A glutamate in one of the target's loops lies against a pair of tyrosines from the starting binder. The target is a MerR family transcriptional regulator from Flavobacteriia, possibly just one domain of it, and the binder is a nanobody. All structures here are computed, and every effect on binding is a judgement drawn from a modelled interface, not a measurement.

Target sequence: MKKPTVISIQQFCTHYDIPPSFIESLSDFDIIEIIVDDQKYIDVNQITIIEKMIRLHYDLNVNFEGLDVILNLLSRIENLQNEINSLHNKLDFHNHNLLT

Starting nanobody: QVQLVESGGGLVQAGGSLTLSCVASGRISRRYTFGWFRQAPGKEREFVAAISLGDGITNYADSVKGRFTISRDDAKNTVYLQMNSLKPEETAVYYCAAVFSLVPTIDPDEYNYWGQGTQVTVSS

Predicted structure:
């Protein structure tokens, strides 16, 4: 199993000029996962969603409850897209078998 | 920060049934997906089943559909794999895995947390 690539919360918050308490709050609301080892880290695969949460919270005044709802909706969209792709693949396989 | 412990493995005759359990500890939320994978000697780790804790969406490998059922008990932070009509070729070490995602992916490289595995042996 491959270890995730991580960045410390301190380094991340310094780069984005945000308080570490924001990241802790995202974790408290189950919006992101914090990895605790010798320090607290975040997986770099979460950076894109955290950047979006920063904009929504600080620029658009969305509270953490709203961020939670938005994340759930985004995840539901992804699951529906995956289901659509799976159904399309099944239809393509069926049509191929009929033509061959 | 999720620790996973599998149990329930053992020896079972072909056609028999076995229930595997995966107890999770640490910070668990509805945003986790749990999966079962298996690895037979000399083979690559193979997807078996996965369940998203949030909406309960499941995914199964074609080879196990209709015979295996993944389920969960949120109160116990436990995920189960009910295996029915077991075949000798399903002899393997079965691993529980978890990832912070609502998508029940089949790719083992996307799972960040893994248990030690439990041996399932199906005799003919």
């Amino acid at each position: 199993m491959k270890k995730p690539t991580v960045i410390s919360i301190q380094q991340f918050c310094t780069h984005y000029d945000i308080p570490p308490s924001f990241i802790e709050s995202l974790s408290d609301f189950d919006i992101i996962e914090i990895i605790v080892d010798d320090q607290k880290y975040i997986d770099v695969n979460q950076i894109t969603i955290i950047e979006k949460m920063i904009r929504l919270h600080y620029d658009l005044n969305v509270n953490f409850e709203g961020l939670d709802v938005i994340l759930n909706l985004l995840s539901r969209i992804e699951n529906l897209q995956n289901e659509i792709n799976s159904l399309h693949n099944k239809l393509d396989f069926h049509n191929h078998n009929l033509l061959t | 920060q999720v620790q996973l412990v599998e149990s329930g493995g053992g020896l079972v005759q072909a056609g028999g049934s076995l229930t595997l359990s995966c107890v999770a500890s640490g910070r668990i939320s509805r945003r986790y997906t749990f999966g079962w994978f298996r690895q037979a000697p000399g083979k690559e780790r193979e997807f078996v089943a996965a369940i998203s804790l949030g909406d309960g969406i499941t995914n199964y490998a074609d080879s196990v559909k209709g015979r295996f059922t993944i389920s969960r008990d949120d109160a116990k932070n436990t995920v189960y794999l009910q295996m029915n009509s077991l075949k000798p070729e399903e002899t393997a070490v079965y691993y529980c895995a978890a990832v912070f995602s609502l998508v029940p992916t089949i790719d083992p490289d996307e799972y960040n947390y893994w248990g030690q595995g439990t041996q399932v042996t199906v005799s003919s």

Residues are numbered sequentially along each chain, without an antibody numbering scheme. That glutamate is target Glu33, and the site spans its loop and a nearby helical surface. Mutations are always in the binder, and each variant is compared with the working design, the best so far.

## Positions 57 and 112

Q: Is predicted binding to the target worse or better with p.Ile57Trp/p.Asn112Ser?

A: Better, and both mutations enter the working design. In CDR2, Ile57 rests against target Asn79, while the broader tryptophan also reaches Leu80. In CDR3, Asn112 only grazes the target and serine makes no lasting contact. Binder Asp62 gains a salt bridge to target Lys90. Extra buried surface may help, but neither mutation is isolated.

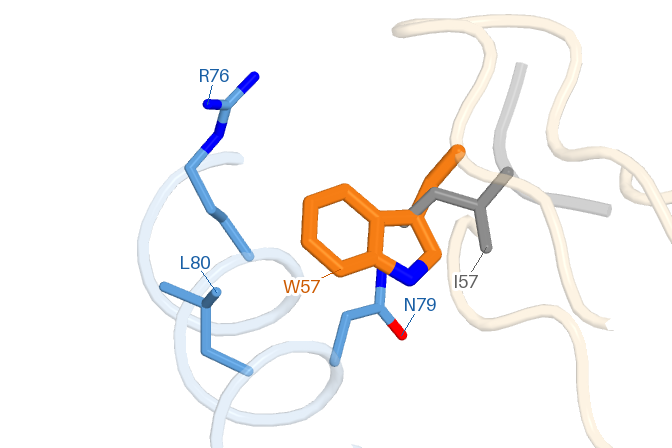
The p.Ile57Trp site, with the old side chain gray, the new one orange, and target Arg76, Asn79 and Leu80 blue. Throughout, dashed lines are the polar contacts of just the one model drawn; the text follows the consensus of the predictions, so the two can differ.

## Positions 55 and 113

Q: I'm curious: does p.Asp55Trp/p.Tyr113Val leave the target more firmly bound in the model?

A: No, far less firmly. Asp55 in CDR2 lies at the edge of target Arg76, and Tyr113 in CDR3 both hydrogen-bonds to and leans on target Glu33. Valine lacks that hydroxyl and ring, but the variant has no reliable pose, so the cause stays uncertain.

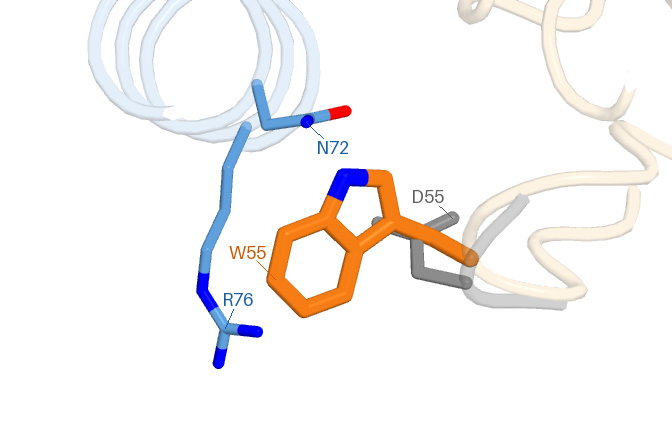
The p.Asp55Trp site with target Asn72 and Arg76.

## Position 103

Q: What is your verdict on p.Val103Thr: a predicted help, a hindrance, or neither?

A: A hindrance. Val103 in CDR3 nestles against target Ser75, Glu78 and Asn79. Threonine trades that packing for a hydrogen bond to Asn79, and binder Asp62 loses its salt bridge. The two side chains are similar in size, so this spot seems to prefer a nonpolar one.

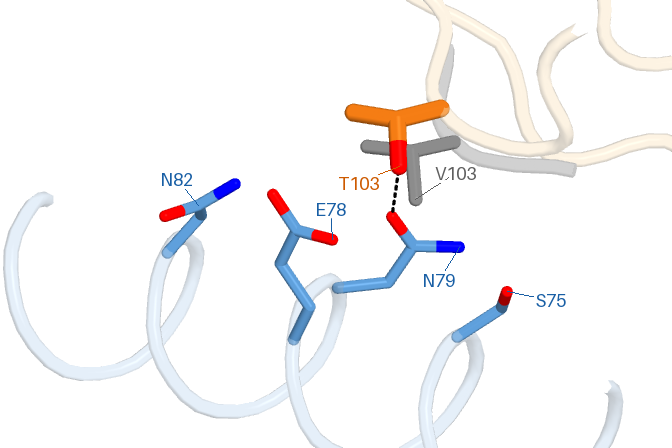
The p.Val103Thr site with target Ser75, Glu78, Asn79 and Asn82.

## Position 104

Q: What does p.Pro104Thr do to the modelled interaction?

A: It tightens it, and Thr104 joins the working design. Proline, in CDR3, only brushes target Asn79. Threonine hydrogen-bonds to it through both backbone and side chain, probably because it supplies the amide hydrogen and hydroxyl that proline lacks. Binder Trp57 also settles against target Arg76.

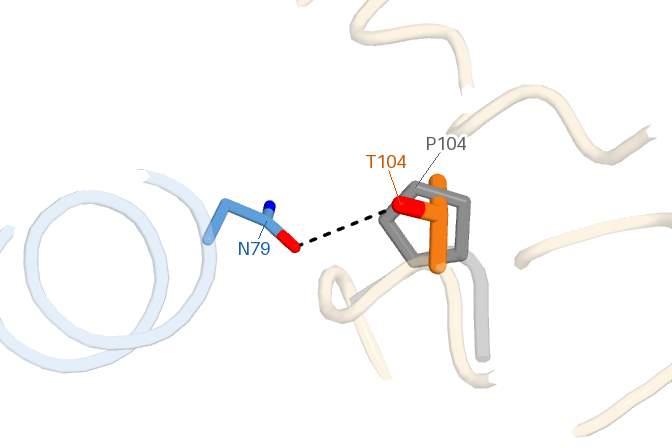
The p.Pro104Thr site with target Asn79.

## Positions 27 and 100

Q: Would you expect p.Arg27Leu/p.Phe100Leu to loosen the binder's hold?

A: Yes, the predicted hold loosens. Phe100 in CDR3 lies across the target loop from Asp30 to Glu33, whereas leucine covers only Ile32 and Glu33. In CDR1, position 27 loses a glancing contact with target Ser27. Reduced coverage of the loop is a plausible cause, despite new contacts from binder Gln1 and Trp57.

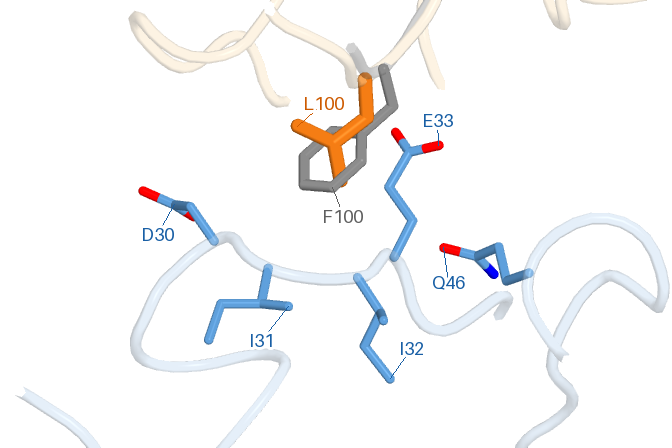
The p.Phe100Leu site with target Asp30 through Glu33 and Gln46.

## Positions 31 and 57

Q: Does the model make binding worse or better with p.Arg31Asn/p.Trp57Tyr?

A: Worse. Arg31 in CDR1 links target Asp30 to Asp68, Leu71 and Asn72. The short, neutral asparagine keeps only Asp30, losing the salt bridge to Asp68. Tyr57 hydrogen-bonds to target Glu83 and the Asn79 backbone but gives up packing on Arg76 and Leu80. Either change could contribute.

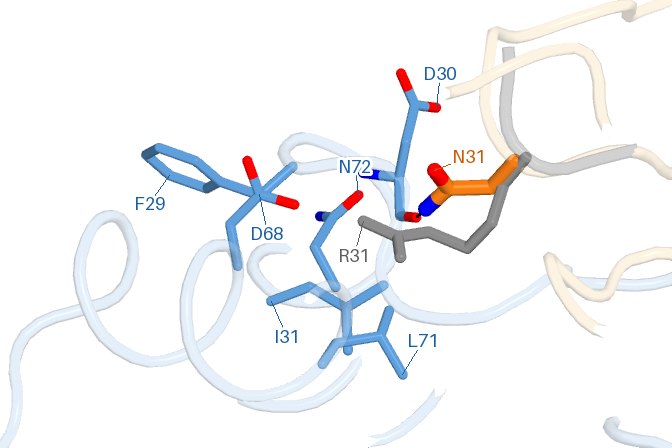
The p.Arg31Asn site with target Asp30, Asp68, Leu71 and Asn72.

## Positions 29 and 57

Q: Could you tell me whether p.Ser29Gly/p.Trp57Ile is predicted to hold the target more firmly?

A: No, about as firmly, so the working design stands. Position 29 in CDR1 skims target Asp30 either way. Ile57 loses tryptophan's packing on the target helix, and binder Leu102 loses packing too, but binder Arg30 gains a salt bridge to target Asp30. These shifts may cancel, and Trp57 looks dispensable here.

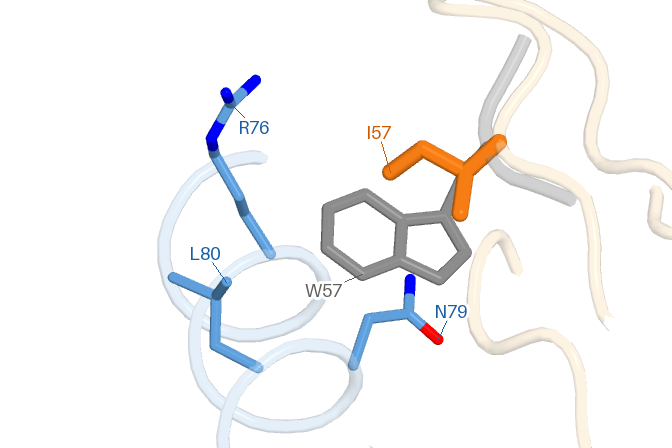
The p.Trp57Ile site with target Arg76, Asn79 and Leu80.

## Positions 57 and 113

Q: Would you call p.Trp57Lys/p.Tyr113Lys a help, a hindrance, or neither for predicted binding?

A: A major hindrance. The mutations remove the rings that meet target Arg76, Asn79 and Leu80 on one side and Glu33 on the other. Lysine might in principle pair with Glu33 or repel Arg76, but no dependable pose emerges to show either.

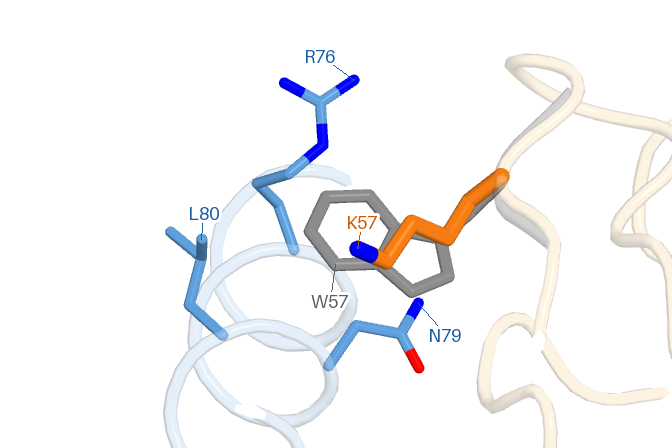
The p.Trp57Lys variant laid onto the earlier design's pose, with target Arg76, Asn79 and Leu80.

## Position 100

Q: Say what p.Phe100Tyr does to the computed interaction.

A: Nothing notable; the interaction holds, and the working design keeps Phe100. Tyrosine preserves the ring's packing and adds hydrogen bonds to target Asp30 and the loop backbone. These bring no clear gain, perhaps because they replace bonds to water.

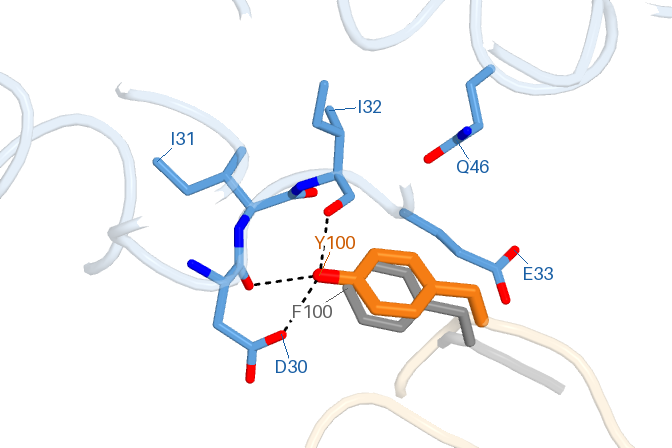
The p.Phe100Tyr site with target Asp30 through Glu33 and Gln46.

## Position 29

Q: Should p.Ser29Lys be expected to weaken the grip on the target?

A: No, the predicted grip is essentially unchanged, and Ser29 stays. Serine hardly meets target Asp30, whereas lysine forms a salt bridge with it and hydrogen-bonds to the target's Ser27 backbone. Binder Arg30 also engages Asp30, but binder Arg31 and Leu102 lose packing, which may offset the gains.

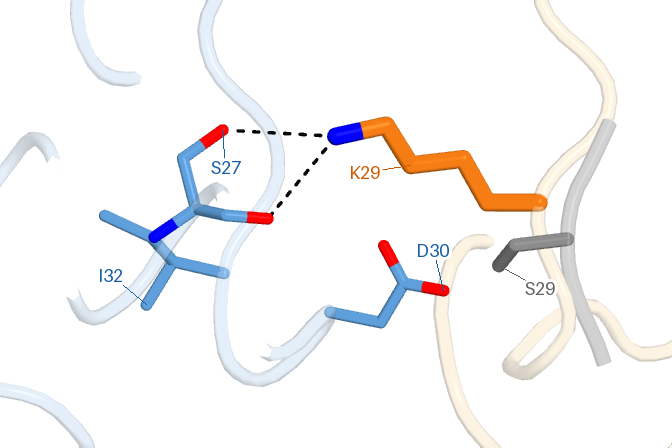
The p.Ser29Lys site with target Ser27, Asp30 and Ile32.

## Positions 32 and 55

Q: With p.Tyr32Asn/p.Asp55Arg, is computed binding worse or better?

A: Much worse. Tyr32 in CDR1 hydrogen-bonds to target Glu33, a contact the shorter asparagine loses. Asp55 forms a salt bridge with target Arg76 in the working design, and arginine puts like charges together instead. Binder Arg31 also lets go of target Asn72. Both mutations plausibly hurt.

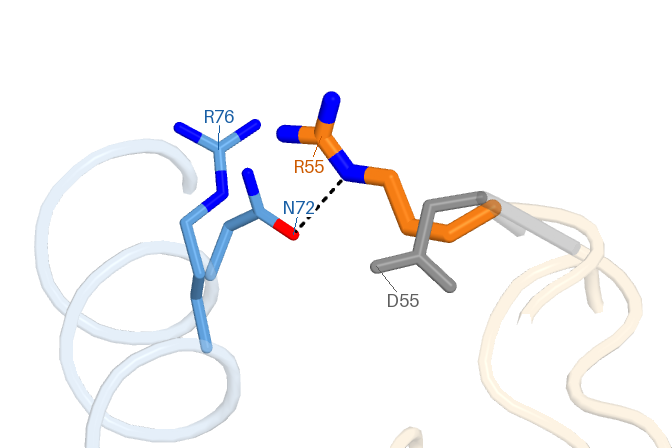
The p.Asp55Arg site with target Asn72 and Arg76.

## Positions 27 and 100

Q: I'd appreciate your insight: does p.Arg27Leu/p.Phe100Thr give a firmer modelled complex?

A: No, a far weaker one. Leu27 again has no lasting contact, and Thr100 only grazes target Glu33 where phenylalanine spans the loop. The earlier Leu100 variant shares p.Arg27Leu and suffers less, suggesting that the cost grows as position 100 becomes smaller and more polar.

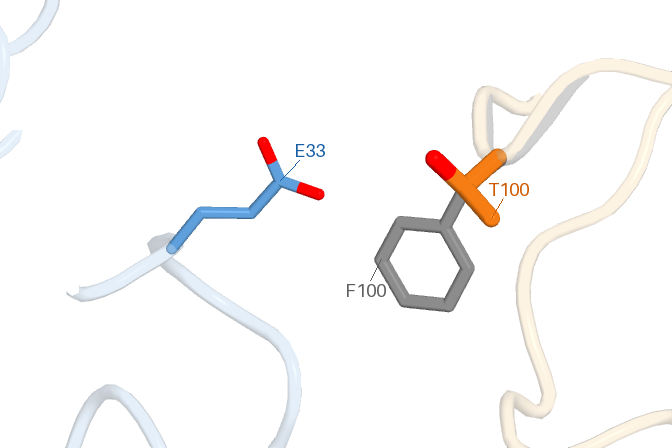
The p.Phe100Thr site with target Glu33, the old binder laid onto the new pose.

## Positions 55 and 109

Q: How do you judge p.Asp55Asn/p.Asp109Glu: help, hindrance, or neither in the model?

A: A hindrance. Neutral Asn55 loses the salt bridge to target Arg76, and binder Arg31 loses its bonds to target Asp68 and Asn72. Position 109 in CDR3 just brushes target Lys2 either way. The missing charge is the likelier culprit, though it is not tested alone.

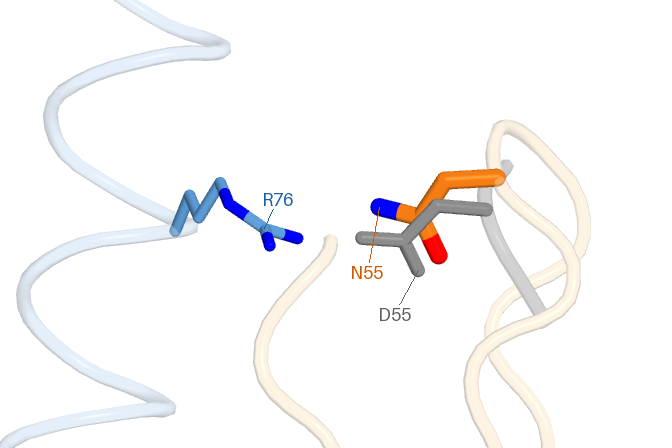
The p.Asp55Asn site with target Arg76.

## Positions 104 and 109

Q: What effect is p.Thr104Phe/p.Asp109Glu predicted to have on the interaction?

A: It loosens it. Phe104 keeps the backbone hydrogen bond to target Asn79 but lacks threonine's side-chain bond, and position 109 loses its faint touch on target Lys2. The hydroxyl probably matters, although Glu109, now in two weaker variants, may share the blame.

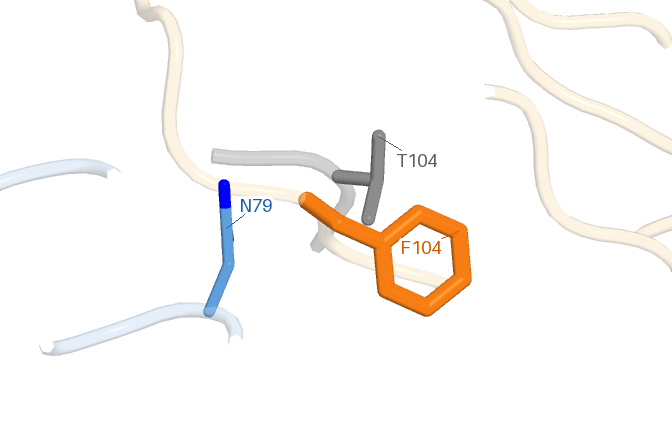
The p.Thr104Phe site with target Asn79.

## Positions 99 and 100

Q: Would you expect p.Val99Arg/p.Phe100Tyr to loosen the hold on the target?

A: No, it tightens the predicted hold, and both mutations enter the working design. Tyr100 packs against target Asp30, Ile32 and Glu33, no longer Ile31, and hydrogen-bonds to the Asp30 backbone. Binder Gln1 gains a hydrogen bond to target Glu33, and binder Asp62 packs against target Lys90. Since p.Phe100Tyr alone is neutral, Arg99 or the combination seems responsible. Yet position 99 in CDR3 has no stable target contact before or after, so the contacts leave its role unexplained.

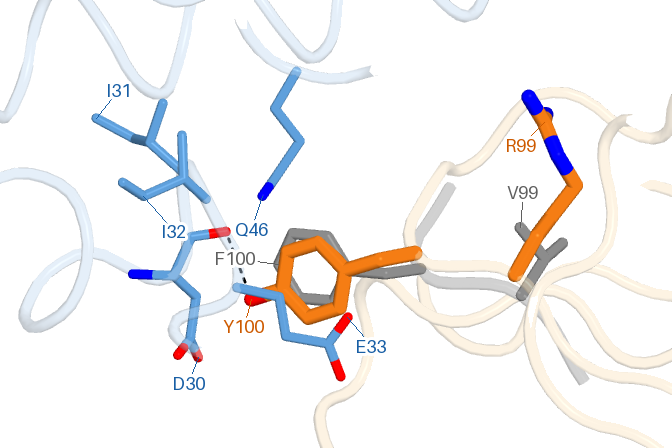
The p.Val99Arg/p.Phe100Tyr sites with target Asp30 through Glu33 and Gln46.

## Position 54

Q: Is binding expected to be worse or better with p.Gly54Asn?

A: Far worse. Gly54 in CDR2 has no lasting target contact, asparagine merely skims target Asn72, and binder Gln1 loses its bond to target Glu33. That hardly explains so large a drop. The loop may need a backbone shape that glycine adopts most easily.

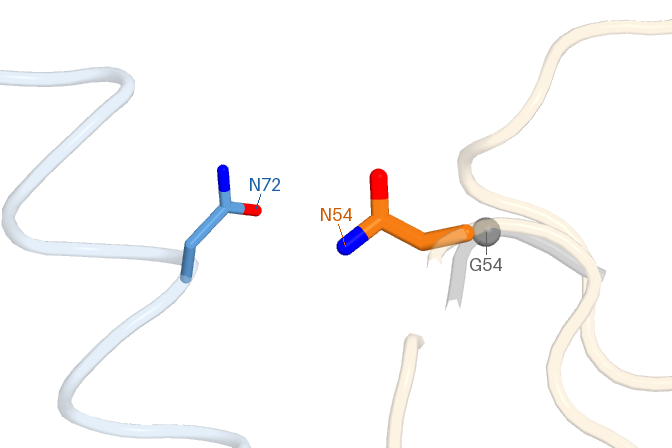
The p.Gly54Asn site with target Asn72.

## Positions 53 and 102

Q: I wonder, does p.Leu53Trp/p.Leu102Asp leave the target more firmly bound, as modelled?

A: No, about as firmly, and neither mutation is kept. Position 53 in CDR2 stays off the target. In CDR3, Asp102 loses leucine's packing on target Asn72 but retains Ser75 and the backbone bond to Asn79, which may be why it is tolerated. Binder Arg30 gains a salt bridge to target Asp30.

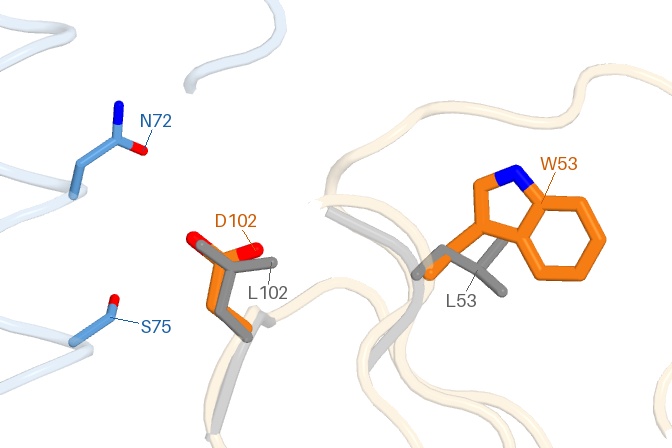
The p.Leu53Trp/p.Leu102Asp sites with target Asn72 and Ser75.

## Positions 31 and 113

Q: Could you give your verdict on p.Arg31Lys/p.Tyr113Asp: a predicted help, a hindrance, or neither?

A: A hindrance. Lys31 keeps target Asp30 and the Asp68 salt bridge but loses Ile31, Leu71 and Asn72, suggesting that charge alone cannot replace arginine's broad tip. Asp113 abandons target Glu33, whose charge it shares, and binder Gln1 and Asp62 also lose contacts. The two effects cannot be separated.

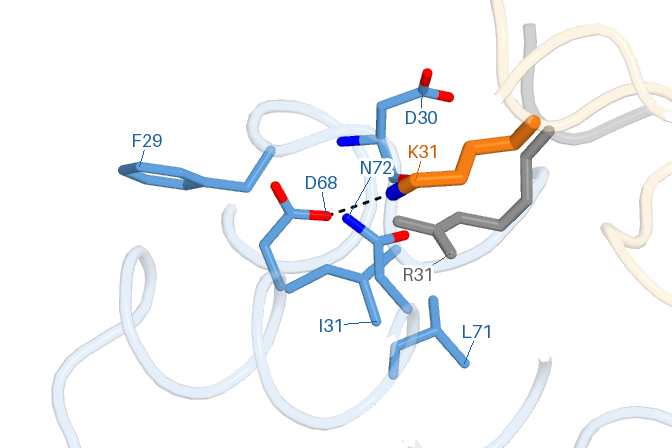
The p.Arg31Lys site with target Asp30, Ile31, Asp68, Leu71 and Asn72.

## What the target wants

The best design carries p.Ile57Trp/p.Val99Arg/p.Phe100Tyr/p.Pro104Thr/p.Asn112Ser. It is predicted to bind far better than the starting nanobody, with a confidently modelled interface.

Final nanobody: QVQLVESGGGLVQAGGSLTLSCVASGRISRRYTFGWFRQAPGKEREFVAAISLGDGWTNYADSVKGRFTISRDDAKNTVYLQMNSLKPEETAVYYCAARYSLVTTIDPDEYSYWGQGTQVTVSS

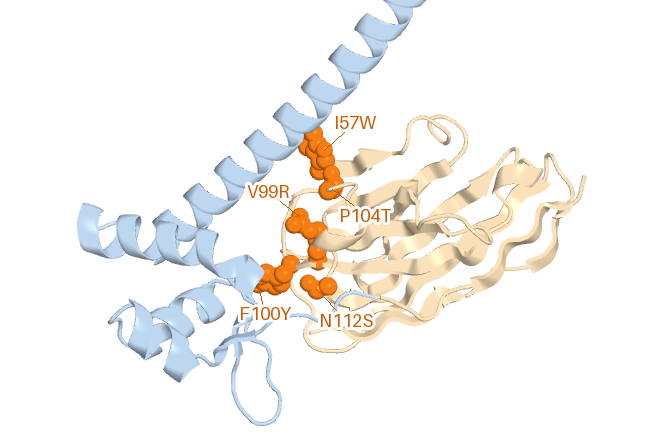
The final complex, with the target pale blue, the binder pale orange and the side chains that differ from the start as orange spheres.

Along the target loop from Asp30 to Glu33, the predictions favor an aromatic ring at binder position 100, with Tyr32 and Tyr113 hydrogen-bonding to Glu33. They favor arginine at 31 to reach target Asp68 and Asn72, and arginine at 99 when paired with Tyr100. Much of this evidence comes from paired mutations.

Along the target helix, they favor nonpolar Val103, a hydroxyl at 104 for target Asn79, an acid at 55 near target Arg76, and glycine at 54. Tryptophan fits at 57 but seems optional, and positions 29, 53 and 102 appear tolerant.

The predictions argue against shrinking position 100, reversing or removing the charge at 55, and replacing Gly54, Arg31 or the tyrosines facing target Glu33. They also caution against trading packing for extra hydrogen bonds or salt bridges, which brings no predicted gain at positions 29 and 103.